The binder covered a mostly helical surface of its target, a mix of nonpolar and charged side chains with a little loop alongside. The target was a co-chaperone DjlA N-terminal domain-containing protein from Methyloceanibacter, and the binder was a nanobody (VHH) of 115 residues.

Target sequence: MKASKEEVAGSMGTDADWVLKAMVAVAASDGHLDSREVGLIQQVYEDRTGRKLTADEVARAVDANARGDVLAQFGAASKTLDMETKEEMVRAAYLVLLADDRIAGEERKKLKDISGALQIPEIHFGAILEDLALWLAKIKG

Starting binder sequence: QLQLVESGGGLVQAGGSMRLSCAASRNIGLYLVGWHRQAPGKQRELVAKIFLGYINYADSVKGRFTISRDNTKNTVYLQMNSLKVEDTAVYYCAAPDFFSGTEYWGQGTQVTVSS

Here is the predicted structure of the unmutated complex.
């Protein structure tokens, strides 16, 4: 059994909190979220946990992101997070960007920076991006 | 685990209308939800799909069928208008998960269009 006491007791909630941080890091990079972005972040969190975030909880996550060094936090967590959680973080962040058609160079760079801080190998990150592109092609065709 | 239950099928005369519902056991806003159909002796075919703001239809149903979603009810609908005998099939909803790729399927609901 590989799961620790902490992982068993709070794995879903703990993993979802990292997913929330990743989404906020890309969506609120300019310090602003609109109601559509808040709603999508809440929906992703509910999908992973079964619990709805309040708007106040999202606002606190935005404030924490603005005041903290989120990349350093990801770097520290990278030693304890499994690859599946790291992939969820990247995919959730991408989804937020895709839903708003706000995928621009600076936002794509943030996604790469998050992946680097999580110590995801570049070839693995490339594979994640390819899977996302295939998913996008599926929904559009 | 996601459970999907289709409803709303039945017998309808050609030219008529019918609305199918796909009720999910939890929020499905992050699933690529699709309606598929299988007529006797034929391969199952995609009819319509919805993911976030993206909607797509098979050519055979464009202009007659409309897919929509109500996230407050965890339900995806297929409104079918101007029904033809060729639309007779078992209709299934399916929802592949964005994160895992796991596909969830309902049991199906029969639609029979009589002349």
């Amino acid at each position: 059994m590989k799961a620790s006491k902490e992982e068993v007791a709070g794995s879903m909630g703990t993993d979802a909190d990292w997913v929330l941080k990743a989404m906020v890091a890309v969506a609120a990079s300019d310090g602003h979220l609109d109601s559509r972005e808040v709603g999508l972040i809440q929906q992703v969190y509910e999908d992973r946990t079964g619990r709805k975030l309040t708007a106040d909880e999202v606002a606190r996550a935005v404030d924490a992101n603005a005041r903290g060094d989120v990349l350093a936090q990801f770097g520290a967590a990278s030693k304890t997070l499994d690859m599946e959680t790291k992939e969820e973080m990247v995919r959730a962040a991408y989804l937020v960007l895709l839903a708003d058609d706000r995928i621009a160079g600076e936002e794509r760079k943030k996604l790469k920076d998050i992946s680097g801080a999580l110590q995801i190998p570049e070839i693995h990150f490339g594979a994640i991006l390819e899977d996302l592109a295939l998913w996008l092609a599926k929904i559009k065709g | 685990q996601l459970q999907l239950v289709e409803s709303g099928g039945g017998l309808v005369q050609a030219g008529g209308s019918m609305r199918l519902s796909c009720a999910a056991s939890r929020n499905i806003g992050l699933y690529l939800v699709g309606w598929h159909r299988q007529a006797p002796g034929k391969q199952r075919e995609l009819v319509a799909k919805i993911f976030l703001g993206y909607i797509n239809y098979a050519d055979s149903v464009k202009g007659r069928f409309t897919i929509s979603r109500d996230n407050t009810k965890n339900t995806v609908y297929l409104q079918m208008n101007s029904l033809k005998v060729e639309d007779t099939a078992v209709y299934y909803c399916a929802a592949p998960d964005f994160f895992s790729g796991t596909e969830y399927w309902g049991q199906g609901t029969q639609v029979t269009v009589s002349s």

All structures and outcomes described here were computed from models of the interface, and none was measured. Residues are numbered sequentially along each chain, not by an antibody scheme. Each variant was compared with the parent sequence, meaning the best design up to that point.

F98W, in the binder's CDR3, was predicted to weaken binding to the target. Phe98 had lain against the target's Arg91, Leu95, Leu132 and Trp135. Tryptophan kept the nonpolar partners but lost Arg91, suggesting that the larger ring did not settle into the same space. The swap was dropped.

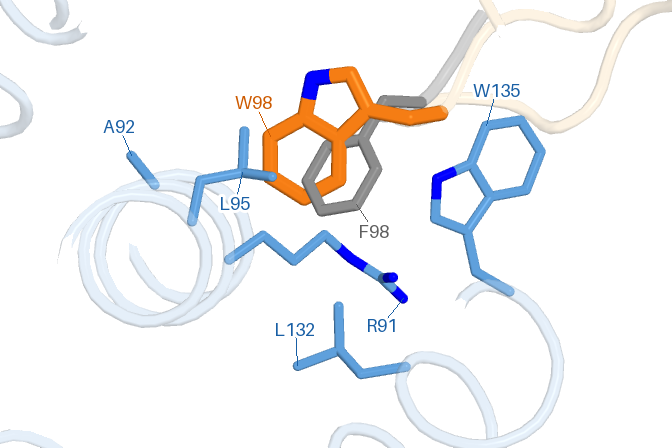
F98W near the target's Arg91, Leu95, Leu132 and Trp135, with the old side chain in gray, the new one in orange and target residues in blue. Only one of the repeated predictions is pictured each time, with dashes for its possible hydrogen bonds; the text follows the consensus of the predictions, so the two can differ.

With F51V in CDR2, the modelled complex was likely far looser than with the parent sequence. Phe51 had rested on the target's Leu95, Trp135 and Ile139, a nonpolar patch that valine was probably too short to span. The variant could not be placed reliably on the target, so its contacts were unknown. Phe51 stayed.

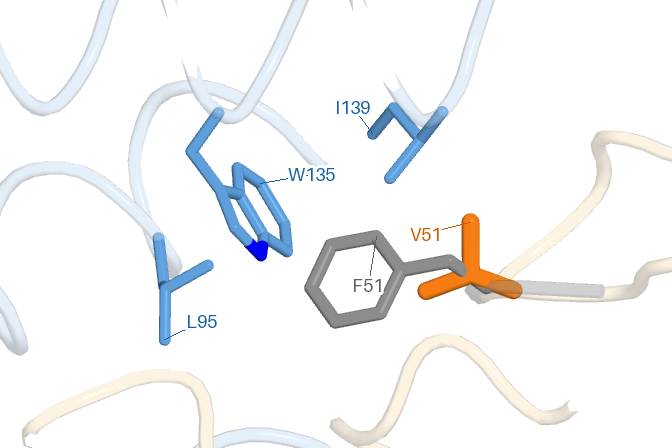
F51V beside the target's Leu95, Trp135 and Ile139.

The predicted consequence of F98Y for complex formation was a large loss. Tyrosine added only a hydroxyl to the ring that had sat among the target's Arg91, Leu95, Leu132 and Trp135, yet no dependable binding arrangement emerged. Burying a polar group in such greasy surroundings may have been costly. Phenylalanine was retained.

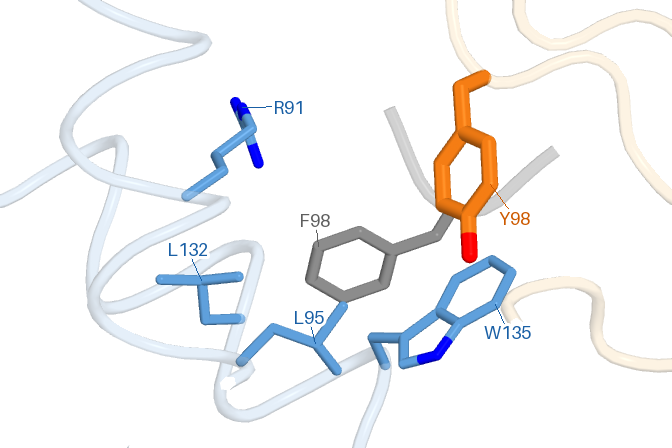
F98Y laid onto the parent's pose, with the target's Arg91, Leu95, Leu132 and Trp135.

Following F99P in CDR3, the target was expected to be bound far worse than by the parent sequence, which was kept. Phe99 had touched the target's Val44, Glu88, Arg91 and Ala92, bridging separate helical stretches. Proline removed that ring and may also have distorted the loop, although the model was too uncertain to show this.

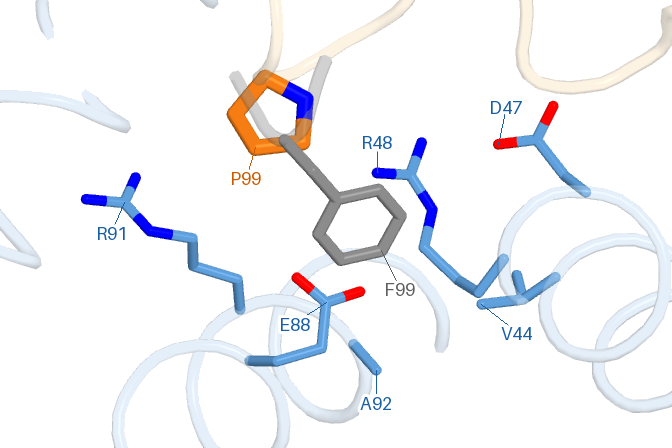
F99P among the target's Val44, Glu88, Arg91 and Ala92.

With F99R present, the binder's hold on the target was predicted to loosen greatly. Arginine might in principle have paired with the target's nearby Asp47 or Glu88, but the variant had no trustworthy docked structure. A flexible, charged chain was probably a poor substitute for a ring against the target's Val44 and Ala92. Phe99 remained.

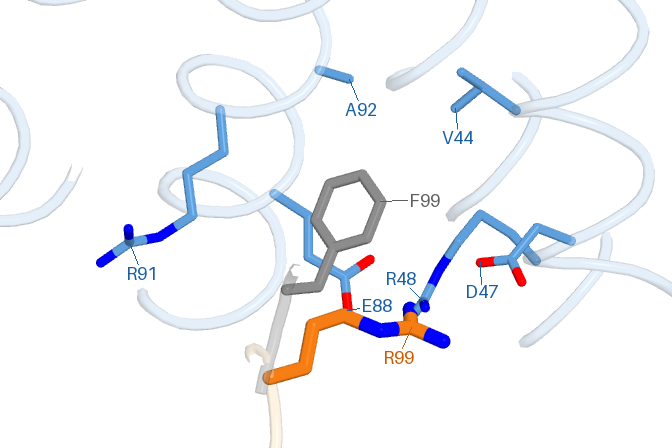
F99R laid onto the parent's pose, with the target's Val44, Asp47, Glu88, Arg91 and Ala92.

In terms of predicted binding, G53Q in CDR2 was an improvement over the parent sequence. Glycine had made no lasting contact, whereas glutamine hydrogen-bonded to the backbone of the target's Leu98 and Ala99 and leaned on Ala99. An amide suits exposed backbone because it can both donate and accept hydrogen bonds. The binder's Leu52 also came to rest on those residues, and its Tyr54 gained a hydrogen bond to the target's Asp101, apparently outweighing Phe99's lost contact with the target's Glu88. G53Q was carried forward.

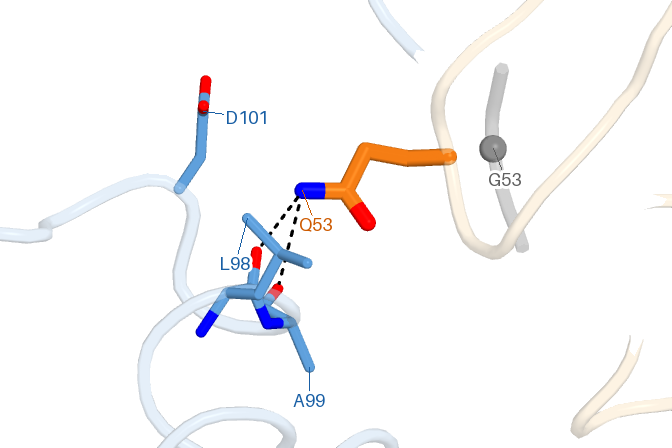
G53Q next to the target's Leu98, Ala99 and Asp101.

T102P, in the binder's CDR3, weakened computed binding and was set aside. Neither threonine nor proline consistently touched the target. Elsewhere, the binder's Asn27 gained a hydrogen bond to the target's Gln43, and its Gln53 stopped packing against the target's Ala99. These shifts did not clearly explain the result.

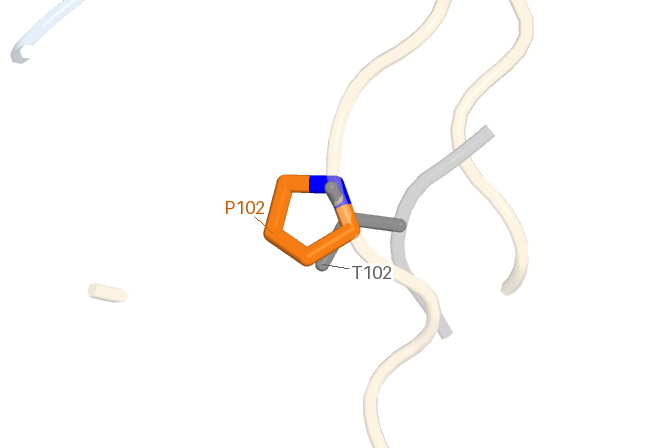
T102P, with no target residue close enough to be drawn.

The complex with the binder bearing Y54R in CDR2 was predicted to be far looser than with the parent sequence. Tyr54 had lain across the target's Leu98, Ile139 and Lys140 while hydrogen-bonding to Asp101. Arginine kept Leu98 and Ile139 and formed a salt bridge with Asp101, and the binder's Lys49 picked up the target's Ile139. However, the Lys140 contact went, as did the grip of the binder's Gln53 on the target's Leu98 and Ala99. The ring may have steadied its neighbour in a way that charge pairing could not. Tyr54 stayed.

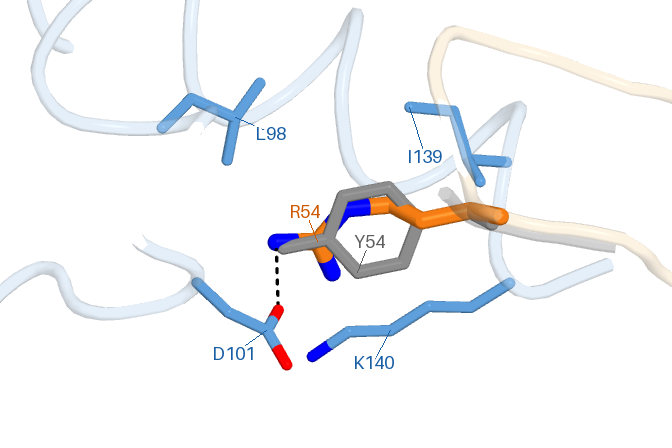
Y54R with the target's Leu98, Asp101, Ile139 and Lys140.

For P96I in CDR3, the computed effect on complex formation was a gain. Both residues touched the target's Trp135, but isoleucine may have covered the ring better or freed the backbone from proline's constraint. The binder's Asp97 no longer sat near the like-charged Asp47 of the target, and its Asn27 gained a hydrogen bond to the target's Gln43, although its Leu52 left the target's Leu98. P96I joined G53Q in the parent sequence.

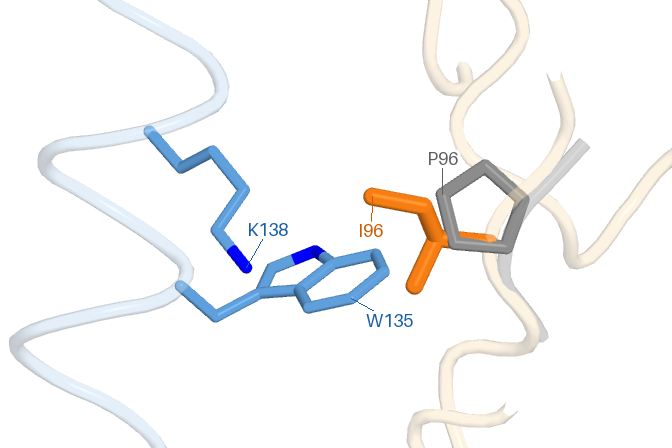
P96I beside the target's Trp135 and Lys138.

After F98I, the target was predicted to be bound far worse than by the parent sequence. The variant's position on the target was uncertain. A branched aliphatic chain probably could not reproduce the fit of a flat ring among the target's Arg91, Leu95, Leu132 and Trp135, despite being hydrophobic. The swap was discarded.

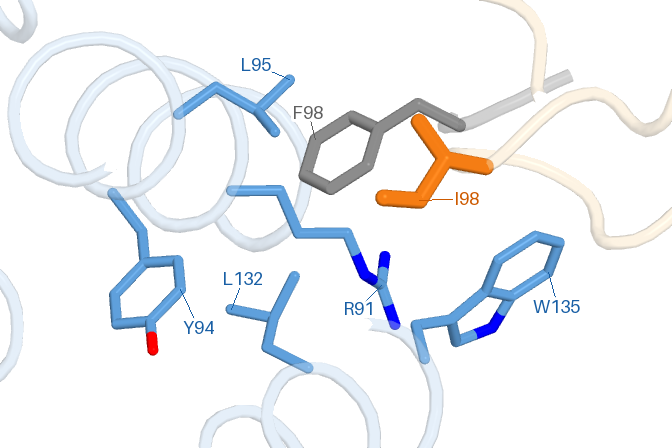
F98I among the target's Arg91, Tyr94, Leu95, Leu132 and Trp135.

With I96W in place, the binder's hold was expected to stay about the same. Tryptophan preserved the contact with the target's Trp135 and also reached Lys138. The position seemed to accept large nonpolar side chains of quite different shapes, without a clear reward for the extra reach. The parent sequence kept Ile96.

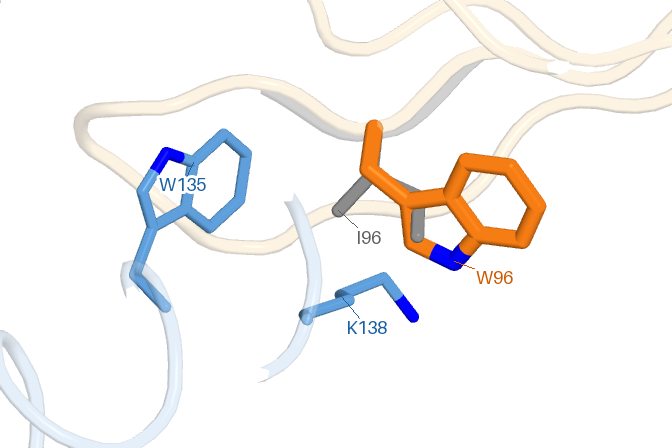
I96W next to the target's Trp135 and Lys138.

For predicted binding, Y54G was a large step backward and was not kept. Glycine gave up tyrosine's hydrogen bonds to the target's Asp101 and Leu98 backbone, along with its packing against Ile139 and Lys140. The binder's Gln53 also lost part of its hold on the target's Leu98 and Ala99, and its Asn27 lost the hydrogen bond to the target's Gln43. This again suggested that tyrosine supported contacts beyond its own.

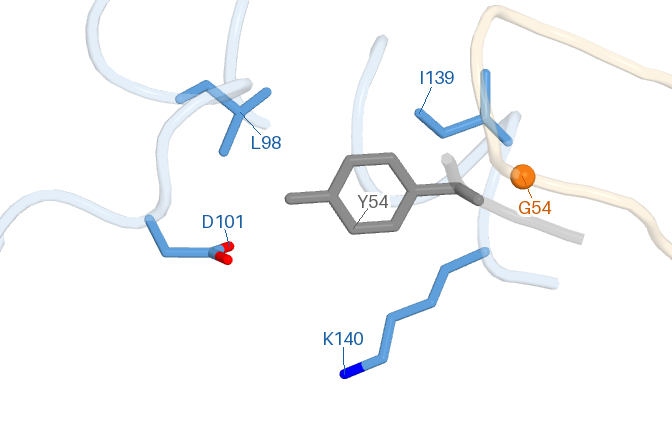
Y54G near the target's Leu98, Asp101, Ile139 and Lys140.

F98V in the binder was predicted to weaken binding severely. No reliable bound structure was obtained, but valine is shorter even than isoleucine and presumably left a gap against the target's Leu95, Leu132 and Trp135. Phe98 stayed, having outperformed larger, smaller and more polar replacements.

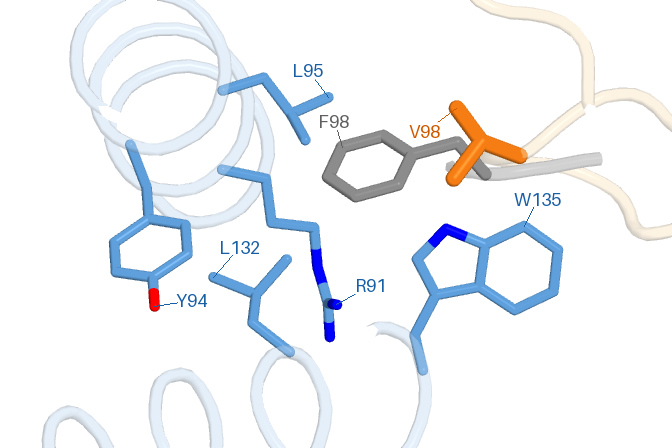
F98V with the target's Arg91, Tyr94, Leu95, Leu132 and Trp135.

The modelled complex bearing F51A was likely much looser than the parent's, and the swap was dropped. Alanine still touched the target's Ile139 but no longer reached Leu95 or Trp135. The binder's Leu52 regained the target's Leu98, but its Tyr54 lost the hydrogen bond to that residue's backbone, and its Asp97 again approached the target's Asp47. As with valine, a small side chain seemed unable to cover this patch.

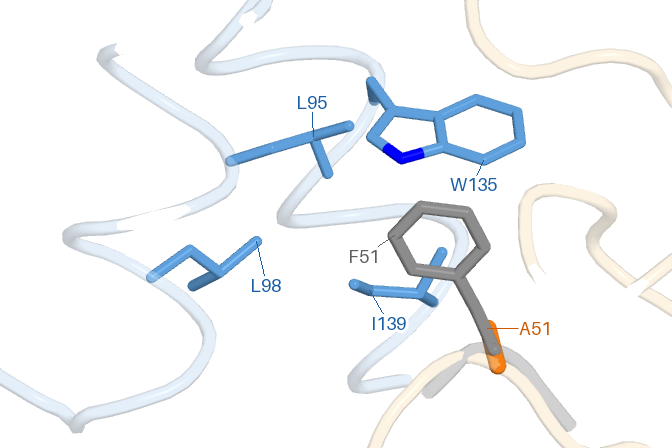
F51A beside the target's Leu95, Leu98, Trp135 and Ile139.

L30V in CDR1 made essentially no difference to predicted complex formation. Valine kept leucine's contacts with the target's Val44 and Asp47 and traded Gln43 for Leu95. The binder's Asn27 switched from hydrogen-bonding to packing against the target's Gln43, its Tyr54 lost a backbone hydrogen bond, and its Asp97 neared the target's Asp47. Either aliphatic residue appeared adequate here, and Leu30 was retained.

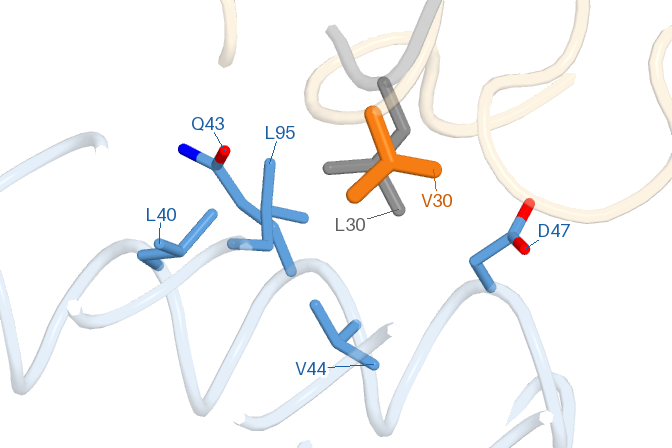
L30V among the target's Leu40, Gln43, Val44, Asp47 and Leu95.

Taken together, I28L and G29L in CDR1 and I96W in CDR3 improved on the parent sequence in predicted binding. Position 28 made no steady contact before or after. Gly29 had only grazed the target's Gln43, whereas leucine lay against both Leu40 and Gln43, and Trp96 again added the target's Lys138 to Trp135. The binder's Asn27, Asn56 and Phe98 gained packing against the target's Gln43, Lys140 and Tyr94, respectively, while its Leu30 left the target's Asp47. Since I96W alone had been neutral, the new nonpolar contact at position 29 was a plausible contributor, but no variant isolated it. All three swaps were carried forward.

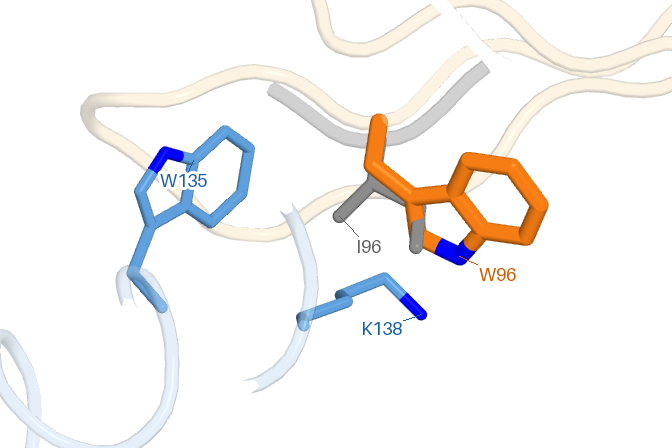
I96W in the combined variant, with the target's Trp135 and Lys138.

N27T, Q53Y and Y54A together were predicted to weaken binding greatly. Thr27 still touched the target's Gln43 but lacked asparagine's hydrogen bond. Tyr53 lay against the target's Arg36, giving up glutamine's hydrogen bonds to Leu98, Ala99 and Asp101. Ala54 merely brushed the target's Ile139, without tyrosine's packing or hydrogen bonds. The binder's Trp96 and Phe98 also lost the target's Lys138 and Tyr94, respectively, though its Leu30 regained the target's Asp47. Disruption of CDR2 would fit the earlier results at position 54, but the blame could not be divided among the swaps. None was kept.

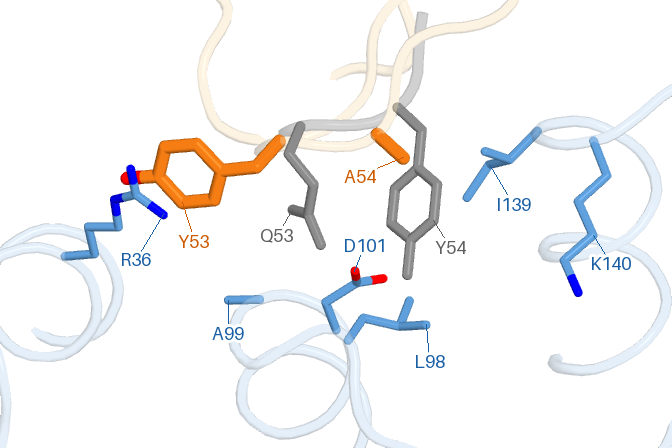
Q53Y and Y54A near the target's Arg36, Leu98, Ala99, Asp101, Ile139 and Lys140.

The best design overall differed from the start by I28L, G29L, G53Q and P96W, the last by way of isoleucine. It was predicted to bind far better than the starting binder, and its interface was modelled with confidence.

Final binder sequence: QLQLVESGGGLVQAGGSMRLSCAASRNLLLYLVGWHRQAPGKQRELVAKIFLQYINYADSVKGRFTISRDNTKNTVYLQMNSLKVEDTAVYYCAAWDFFSGTEYWGQGTQVTVSS

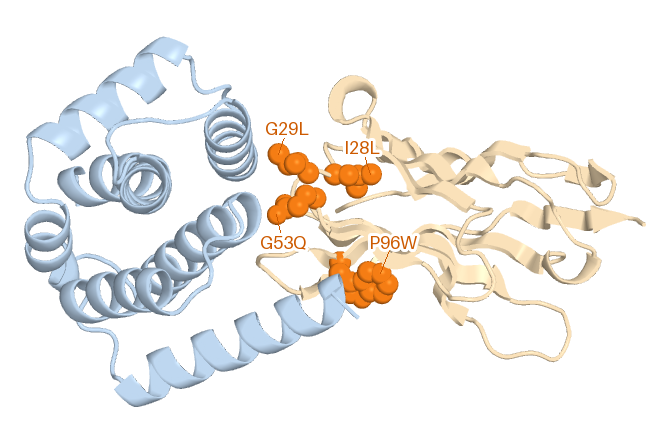
The whole final complex, with the target in pale blue, the binder in pale orange and the side chains that differ from the start as orange spheres.

The predictions favored an aromatic core over the target's helices: the binder's Phe51 and Phe98 against the target's Leu95 and Trp135, and its Phe99 against the target's Val44, Arg91 and Ala92. Beside that core, they favored glutamine at binder position 53 and tyrosine at 54, which hydrogen-bonded to the target's Asp101 and the backbone around Leu98 and Ala99, with the tyrosine ring covering Ile139 and Lys140. Binder position 96 suited isoleucine or tryptophan, position 30 took leucine or valine, and leucines at 28 and 29 were supported only as part of a combination. The changes to avoid in the binder, by these predictions, were shrinking Phe51, altering the size or polarity of Phe98, putting proline at 96, 99 or 102, stripping the ring from Tyr54, and replacing Tyr54 or Phe99 with arginine, even with an acidic target residue nearby.